# Antibody variants against a Vibrio Smr domain-containing protein

The target was an Smr domain-containing protein from Vibrio, possibly just one domain of it.

Target sequence: MLLESIRAATYEPAIRFKTDVTEARQRVVDFAIAEVRKKAEQGETVTVLTLDHIVNARYRLVDWLRSYFIKEGFSFSVSSTPERVTVIIRW

Starting Fv, numbered sequentially along each chain: VH: QVQLVQSGAEVKKPGSSVKVSCKASGGSFSIYMIHWVRQAPGQGLEWIGRILPDDGLTNYNQKFKGRATITADKSTSTAYMELSSLRSEDTAVYYCAREQLNSRLTLAYWGQGTLVTVSS VL: QIQLTQSPSSLSASVGDRVTITCSASSSVSSMYWYQQKPGKAPKAWIYYASNKESGVPSRFSGSGSGTDYTLTISSLQPEDFATYYCQQHYNGLITFGGGTKVEIK

Folding the sequences together gives this model.
Amino acid sequence: MLLESIRAATYEPAIRFKTDVTEARQRVVDFAIAEVRKKAEQGETVTVLTLDHIVNARYRLVDWLRSYFIKEGFSFSVSSTPERVTVIIRW
Amino acid sequence: QVQLVQSGAEVKKPGSSVKVSCKASGGSFSIYMIHWVRQAPGQGLEWIGRILPDDGLTNYNQKFKGRATITADKSTSTAYMELSSLRSEDTAVYYCAREQLNSRLTLAYWGQGTLVTVSS
Amino acid sequence: QIQLTQSPSSLSASVGDRVTITCSASSSVSSMYWYQQKPGKAPKAWIYYASNKESGVPSRFSGSGSGTDYTLTISSLQPEDFATYYCQQHYNGLITFGGGTKVEIK
Repeated sequence: MLLESIRAATYEPAIRFKTDVTEARQRVVDFAIAEVRKKAEQGETVTVLTLDHIVNARYRLVDWLRSYFIKEGFSFSVSSTPERVTVIIRW
Repeated sequence: QVQLVQSGAEVKKPGSSVKVSCKASGGSFSIYMIHWVRQAPGQGLEWIGRILPDDGLTNYNQKFKGRATITADKSTSTAYMELSSLRSEDTAVYYCAREQLNSRLTLAYWGQGTLVTVSS
Repeated sequence: QIQLTQSPSSLSASVGDRVTITCSASSSVSSMYWYQQKPGKAPKAWIYYASNKESGVPSRFSGSGSGTDYTLTISSLQPEDFATYYCQQHYNGLITFGGGTKVEIK
């Protein structure tokens, strides 16, 4: 138990970053699903999400969203500017 | 619910420094940009800078480069803004504010503000 | 560095008046945001992407514009709308606020 605790503290920076990546990706997918449901309930067939491009680059959020929604059968497109990344999801 | 709670009011002398804290609760901390904005009495909003707590990446308003230092402590979910070489015109309410990952890049959550008074 | 100029800096209006506030950027911006602030309170997000209302924003508020010129319009001013309104832009990790427009009761 002590040795495991010492080793965990030694590798904590890498473990913390992996946790942050996982959480950021889960949060953005959960939000995208909620937004899709909300728009669908309103009779829409499209929704738009906007991400800070620095945060997207850090956690690769667009790649994760694309993988999820393409696998689920949605149309997925992306537009980028220096200040933001725009994702368009259609069904 | 996300809340941002700031440290209490401060009275400072010219030439000194102030460090304002902003503790986040009700959600994750490291993955969200934290901004600092000030407002002098009777004046408008002035952006100071922002930080991504995960990696400490900062962006500053050029006006404050060299005087402002924005930091974050992930273990306590607290962001800090330190302003050095204080002058009377630095008297203001200092706000922290948070973006959302899924936001329209809007400053969606705001702290209650911290009054910093600089007087001799 | 992009500068935002709001006009007017203040105005007096009566309940029921139509109010228009302008925000001009020194160079073209990709979008504009609006905040409402009441005395002694933190700002509230109000309009995003020039024309989209945040949740809870009354239908009498509308935003428009593109490029360098943006407007916020209140079609029929109500007592709770007396506040200061700020425009804000976001470009390449940097934020600029306009100087604010104070809307006061006449």

All structures and effects here were computed rather than measured, with each outcome based on a model's assessment of the predicted interface.

## The heavy-chain CDR3 loop

The first candidate swapped L to R at heavy-chain position 105, where the leucine lay against target T50, D52 and R84. Think of this swap as a large downgrade to predicted binding. The model could not place the antibody with confidence, so there were no new contacts to read. A long, positive side chain may have been hard to fit beside target R84. The starting design remained the template, the best design so far on which each candidate was built.

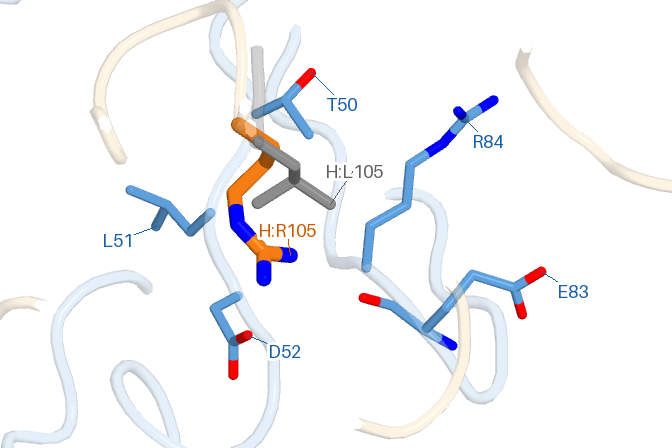
L to R at heavy-chain position 105, overlaid on the template's pose, with the old side chain gray, the new one orange, and target residues including T50, D52 and R84 blue. Only one of the repeated predictions is pictured each time, with dashes for its possible hydrogen bonds; the text counts only contacts that most of the models share.

Next came N to G at heavy-chain position 102, whose asparagine rested on F31 in a target helix. Set against the template, this variant's predicted binding was superior, and it became the new template. The glycine only grazed target T50 and L51, but heavy-chain S103 took over the F31 contact. Light-chain Y48 gained packing and a hydrogen bond with target E35, while light-chain Y49 lost a hydrogen bond to T50. Removing the side chain probably let the loop settle more comfortably between the target's helix and strand.

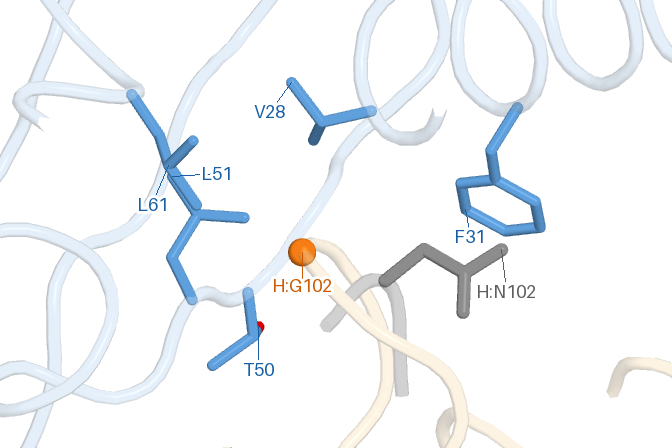
N to G at heavy-chain position 102, with target F31, T50 and L51.

## Heavy-chain CDR1 and the target helices

The third candidate carried I to M at heavy-chain position 31. The isoleucine nestled among target D20, E23, A24 and Y59. Scoring the swap suggested poorer predicted binding, so the template stayed. Methionine kept the other contacts but lost D20, and heavy-chain D55 stopped packing against target R58. A flexible, unbranched side chain seemed to fill this site less well.

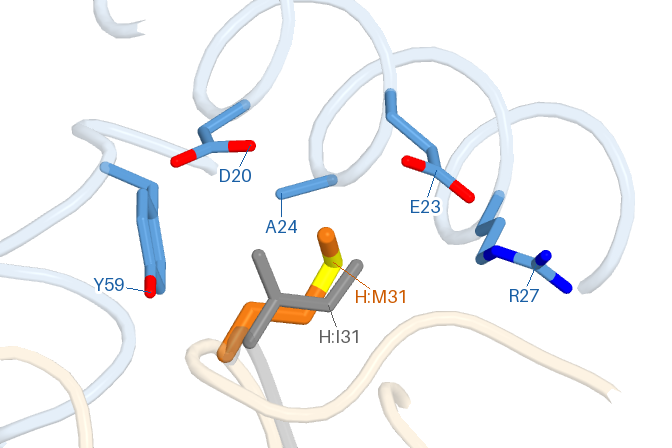
I to M at heavy-chain position 31, with target D20, E23, A24 and Y59.

Nearby, M to V at heavy-chain position 33 shortened a side chain that covered target I54 and V55. On this prediction, the swap made binding essentially no different, and it was not kept. Valine only brushed target D52 and V55. Elsewhere, heavy-chain R50 packed against I54 and heavy-chain R104 formed a salt bridge with target E35, while light-chain Y48 lost its packing on E35 and heavy-chain K74 approached the like-charged target R16. These gains and losses may have cancelled.

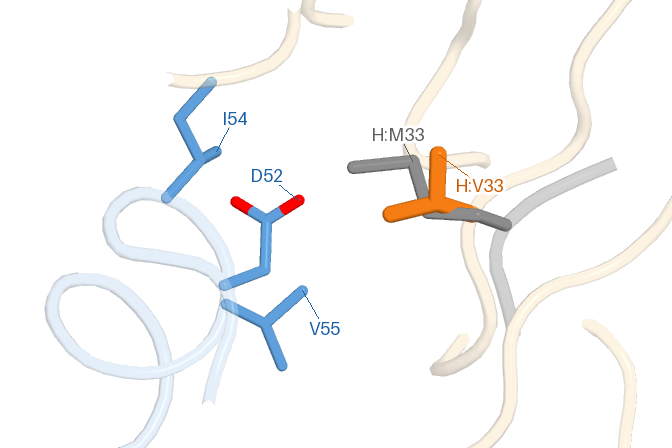
M to V at heavy-chain position 33, with target D52, I54 and V55.

## The target strand around T50

In CDR2 of the light chain, the swap was Y to R at position 49. The tyrosine leaned on target L49 and hydrogen-bonded to the backbone of T50. The predicted effect was that binding got much weaker, and the tyrosine stayed. No reliable pose emerged. Arginine plausibly made a poor substitute for an aromatic ring on this uncharged stretch of strand.

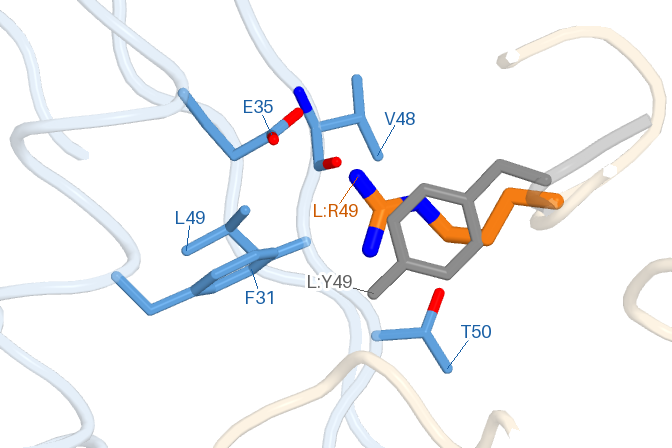
Y to R at light-chain position 49, overlaid on the template's pose, with target V48, L49 and T50.

The next candidate reversed a charge in CDR3 with R to D at heavy-chain position 104, where the arginine lay against target F31. Think of this one as a large upgrade to predicted binding; it became the template. The aspartate paired its backbone with that of target T50, packed against L51 and D52, and hydrogen-bonded to the D52 backbone. Heavy-chain G102 also paired backbones with T50, heavy-chain Q100 reached F31, and heavy-chain D54 packed against target R58. In exchange, light-chain Y49 lost its L49 and T50 backbone contacts, and heavy-chain L105 eased off D52. The likely gain was that CDR3 could now lie along the target strand and satisfy its exposed backbone groups.

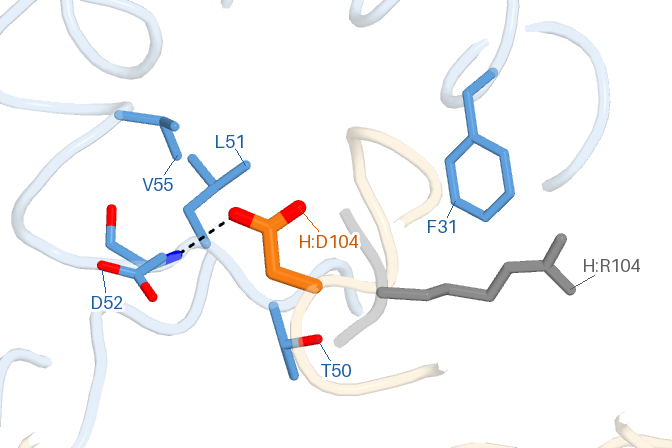
R to D at heavy-chain position 104, with target F31, T50, L51 and D52.

G to Y at heavy-chain position 102 then put a ring on the residue whose backbone paired with target T50. Compared with the template, the variant's modelled binding was far inferior, and it was dropped. Tyrosine reached target V28 and F31, and heavy-chain Y32 hydrogen-bonded to target R27. However, position 102 lost its backbone pairing, and three other heavy-chain contacts went too: Q100 with F31, D54 packing with R58, and D104 with the D52 backbone. The ring probably pushed the loop out of its close fit.

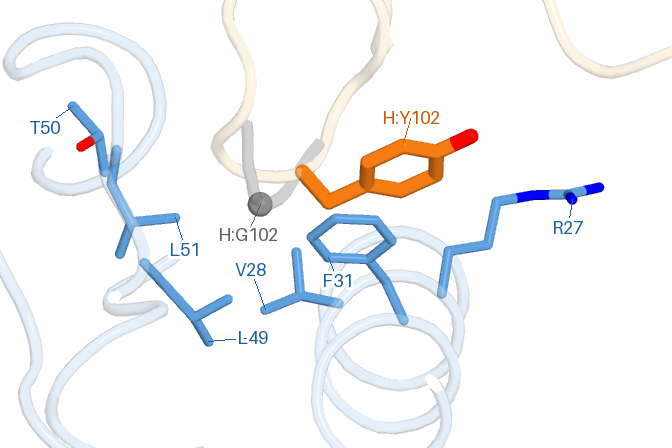
G to Y at heavy-chain position 102, with target R27, V28, F31 and T50.

## The hydrophobic side chains of heavy-chain CDR1

I to L at heavy-chain position 31 moved the branch point of the side chain touching target D20, E23, A24 and Y59. Scoring it suggested much poorer predicted binding, and isoleucine was retained. The model found no dependable pose, so contacts could not explain the size of the drop. Taken with the methionine result, it hinted that isoleucine's shape mattered more than hydrophobicity alone.

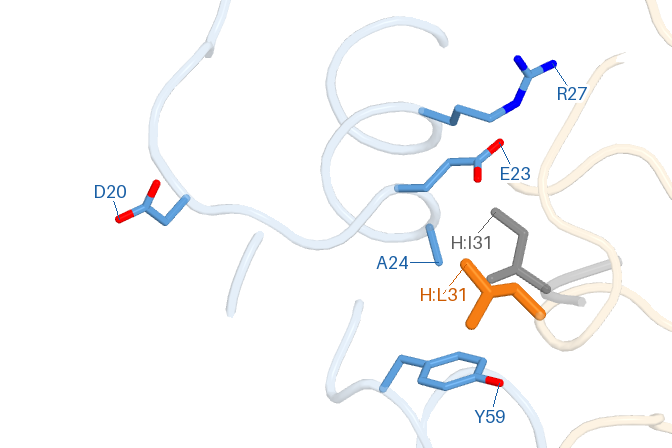
I to L at heavy-chain position 31, with target D20, E23, A24 and Y59.

Another candidate swapped M to F at heavy-chain position 33, over target I54 and V55. On this prediction, binding was about the same, and the template kept methionine. Phenylalanine covered the same two residues, suggesting that this patch accepted hydrophobic side chains of quite different shapes.

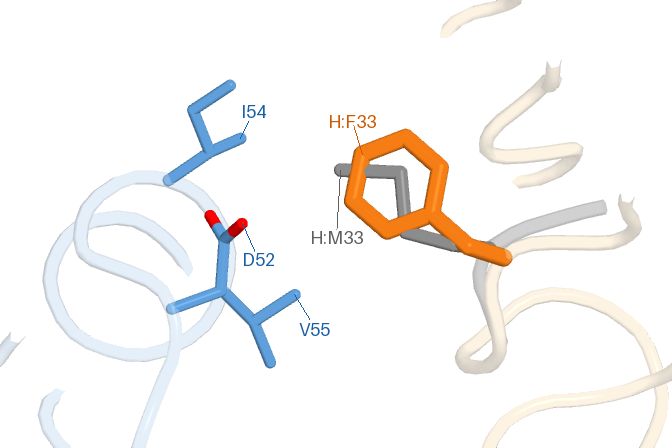
M to F at heavy-chain position 33, with target D52, I54 and V55.

## Between the target helix and strand

G to F at heavy-chain position 102 replaced the glycine paired with target T50 by a purely hydrophobic aromatic residue. The expected effect was that binding got much weaker, so glycine stayed. Phenylalanine packed widely, against target V28, F31, A32, L49, T50, L51 and L65. Yet heavy-chain positions 102 and 104 both lost their backbone pairing with T50, and heavy-chain Q100 and D54 lost their packing on F31 and R58. Hydrophobic burial apparently could not repay those losses.

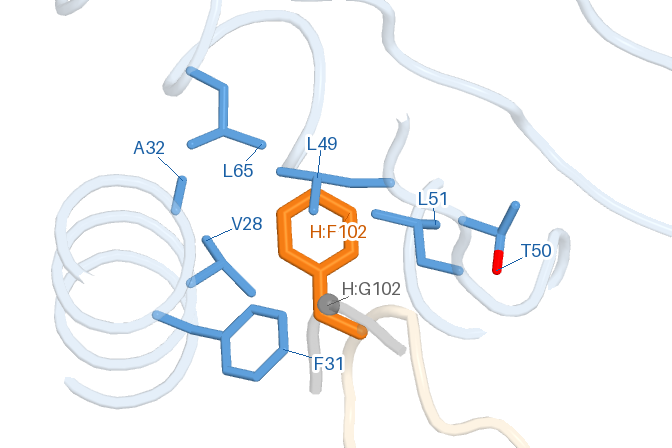
G to F at heavy-chain position 102, with target V28, F31, T50, L51 and L65.

G to W at heavy-chain position 102 placed the largest side chain at the same T50-paired site. Think of it as a severe downgrade to predicted binding, which left the template unchanged. Tryptophan touched target V28 and F31, and light-chain Y49 regained its bond to the T50 backbone. Position 102 again lost its pairing, heavy-chain Q100 and S103 both left F31, and heavy-chain D54 lost its R58 packing. With asparagine and three aromatics all ranking below glycine, the loop seemed to fit best with no side chain here.

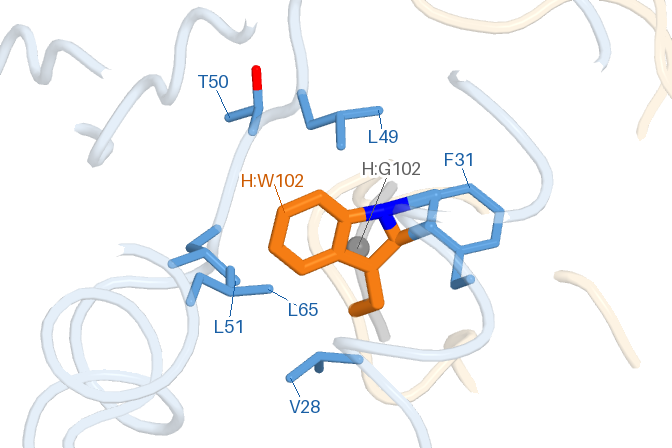
G to W at heavy-chain position 102, with target V28, F31, T50 and L51.

## Heavy-chain CDR2 near target I54 and R58

N to L at heavy-chain position 59 changed a residue that only skimmed target I54. Set against the template, its computed binding was far inferior, and it was discarded. Leucine made no consistent target contact, although heavy-chain L101 gained one with target V28. The contacts did not explain this result.

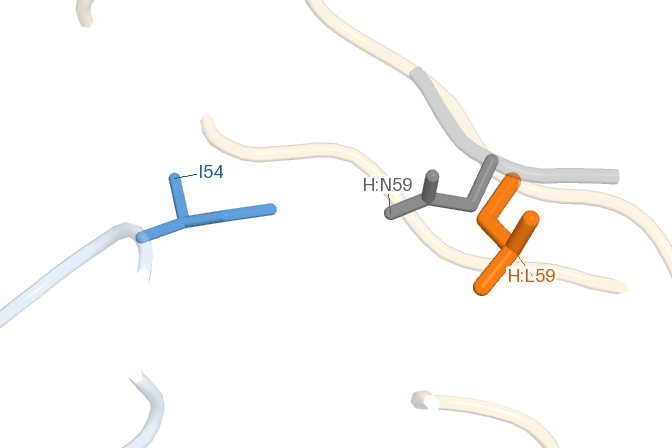
N to L at heavy-chain position 59, with target I54.

D to Q at heavy-chain position 55 neutralized an aspartate that packed against target R58 and formed a salt bridge with it. Scoring the swap suggested roughly unchanged predicted binding, and it was not carried forward. Glutamine still lay against R58, while heavy-chain D54 lost its packing there and heavy-chain L101 reached target V28. The salt bridge from position 55 therefore looked dispensable.

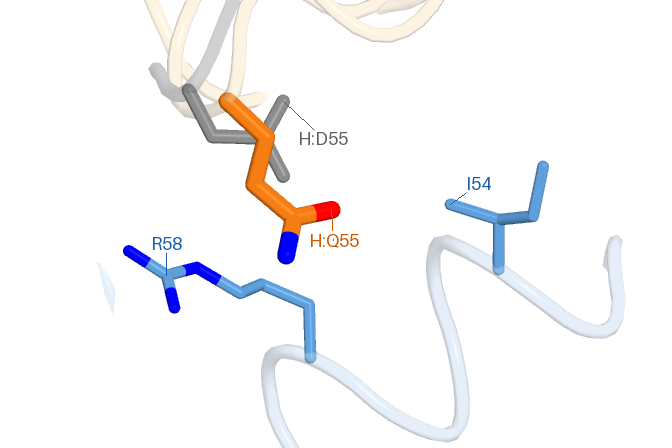
D to Q at heavy-chain position 55, with target I54 and R58.

D to K at heavy-chain position 55 reversed the charge of that same partner of target R58. On this prediction, the swap made binding far weaker, so aspartate remained. The complex could not be modelled confidently. Since a neutral residue had been tolerated, repulsion between lysine and R58 was a plausible cause.

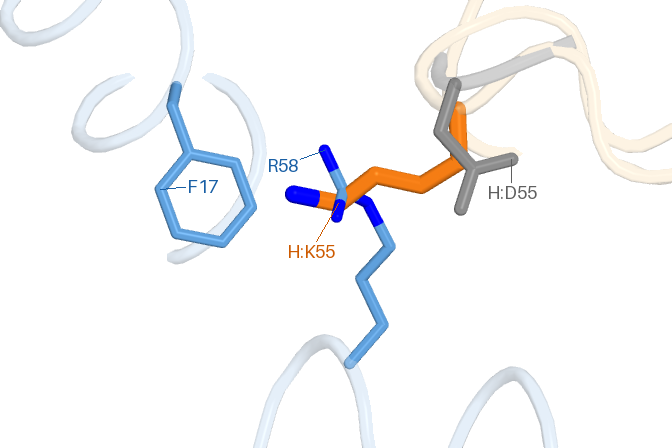
D to K at heavy-chain position 55, overlaid on the template's pose, with target F17 and R58.

## Heavy-chain CDR3 near target R84

L to A at heavy-chain position 105 trimmed a leucine that by now made only glancing contact with target D52 and R84. The predicted effect was that binding got stronger, and this candidate became the template. Alanine had no persistent target contact. Its neighbor, heavy-chain D104, gained packing and a hydrogen bond with target T50 while losing its bond to the D52 backbone, and heavy-chain L101 reached target V28. Less bulk probably gave D104 room to settle, which also fit the poor result with arginine at position 105.

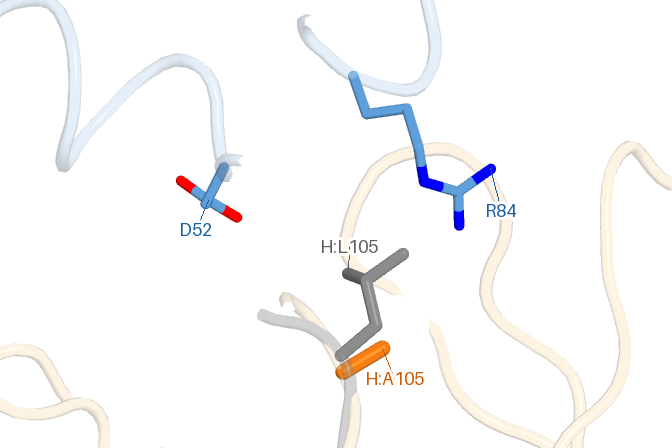
L to A at heavy-chain position 105, with target D52 and R84.

## The whole interface

The best design carried three heavy-chain swaps: N to G at position 102, R to D at position 104 and L to A at position 105. Its predicted binding was far better than the start's, and its interface was modelled with confidence.

Final sequence: VH: QVQLVQSGAEVKKPGSSVKVSCKASGGSFSIYMIHWVRQAPGQGLEWIGRILPDDGLTNYNQKFKGRATITADKSTSTAYMELSSLRSEDTAVYYCAREQLGSDATLAYWGQGTLVTVSS VL: QIQLTQSPSSLSASVGDRVTITCSASSSVSSMYWYQQKPGKAPKAWIYYASNKESGVPSRFSGSGSGTDYTLTISSLQPEDFATYYCQQHYNGLITFGGGTKVEIK

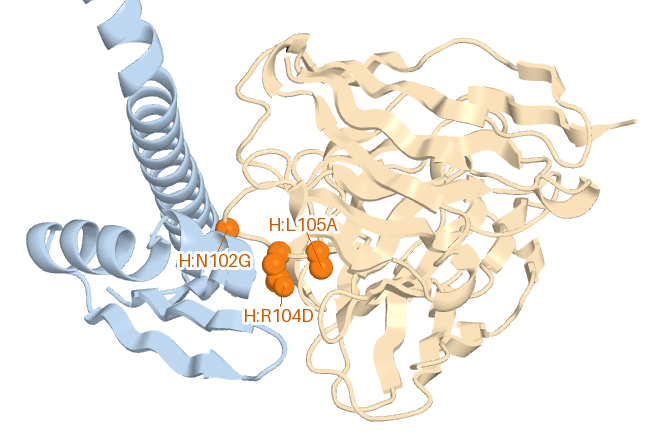
The final complex, with the target pale blue, the antibody pale orange, and side chains that differ from the start as orange spheres.

Above all, the predictions favored a heavy-chain CDR3 that paired its backbone with target T50. That meant glycine at 102, a small residue at 105, and aspartate at 104, which in the final model also formed a salt bridge with target R84. Heavy-chain Q100, L101 and S103 covered the adjacent target helix at A24, V28 and F31.

Around that core, they favored isoleucine at heavy-chain 31, asparagine at heavy-chain 59 and tyrosine at light-chain 49. Heavy-chain 33 accepted each hydrophobic residue tried, and heavy-chain 55 could be acidic or neutral and polar. They disfavored positive charge at heavy-chain 55, 104 and 105 or light-chain 49, even close substitutes for heavy-chain I31, and aromatic rings at heavy-chain 102, which added packing at the cost of backbone hydrogen bonds.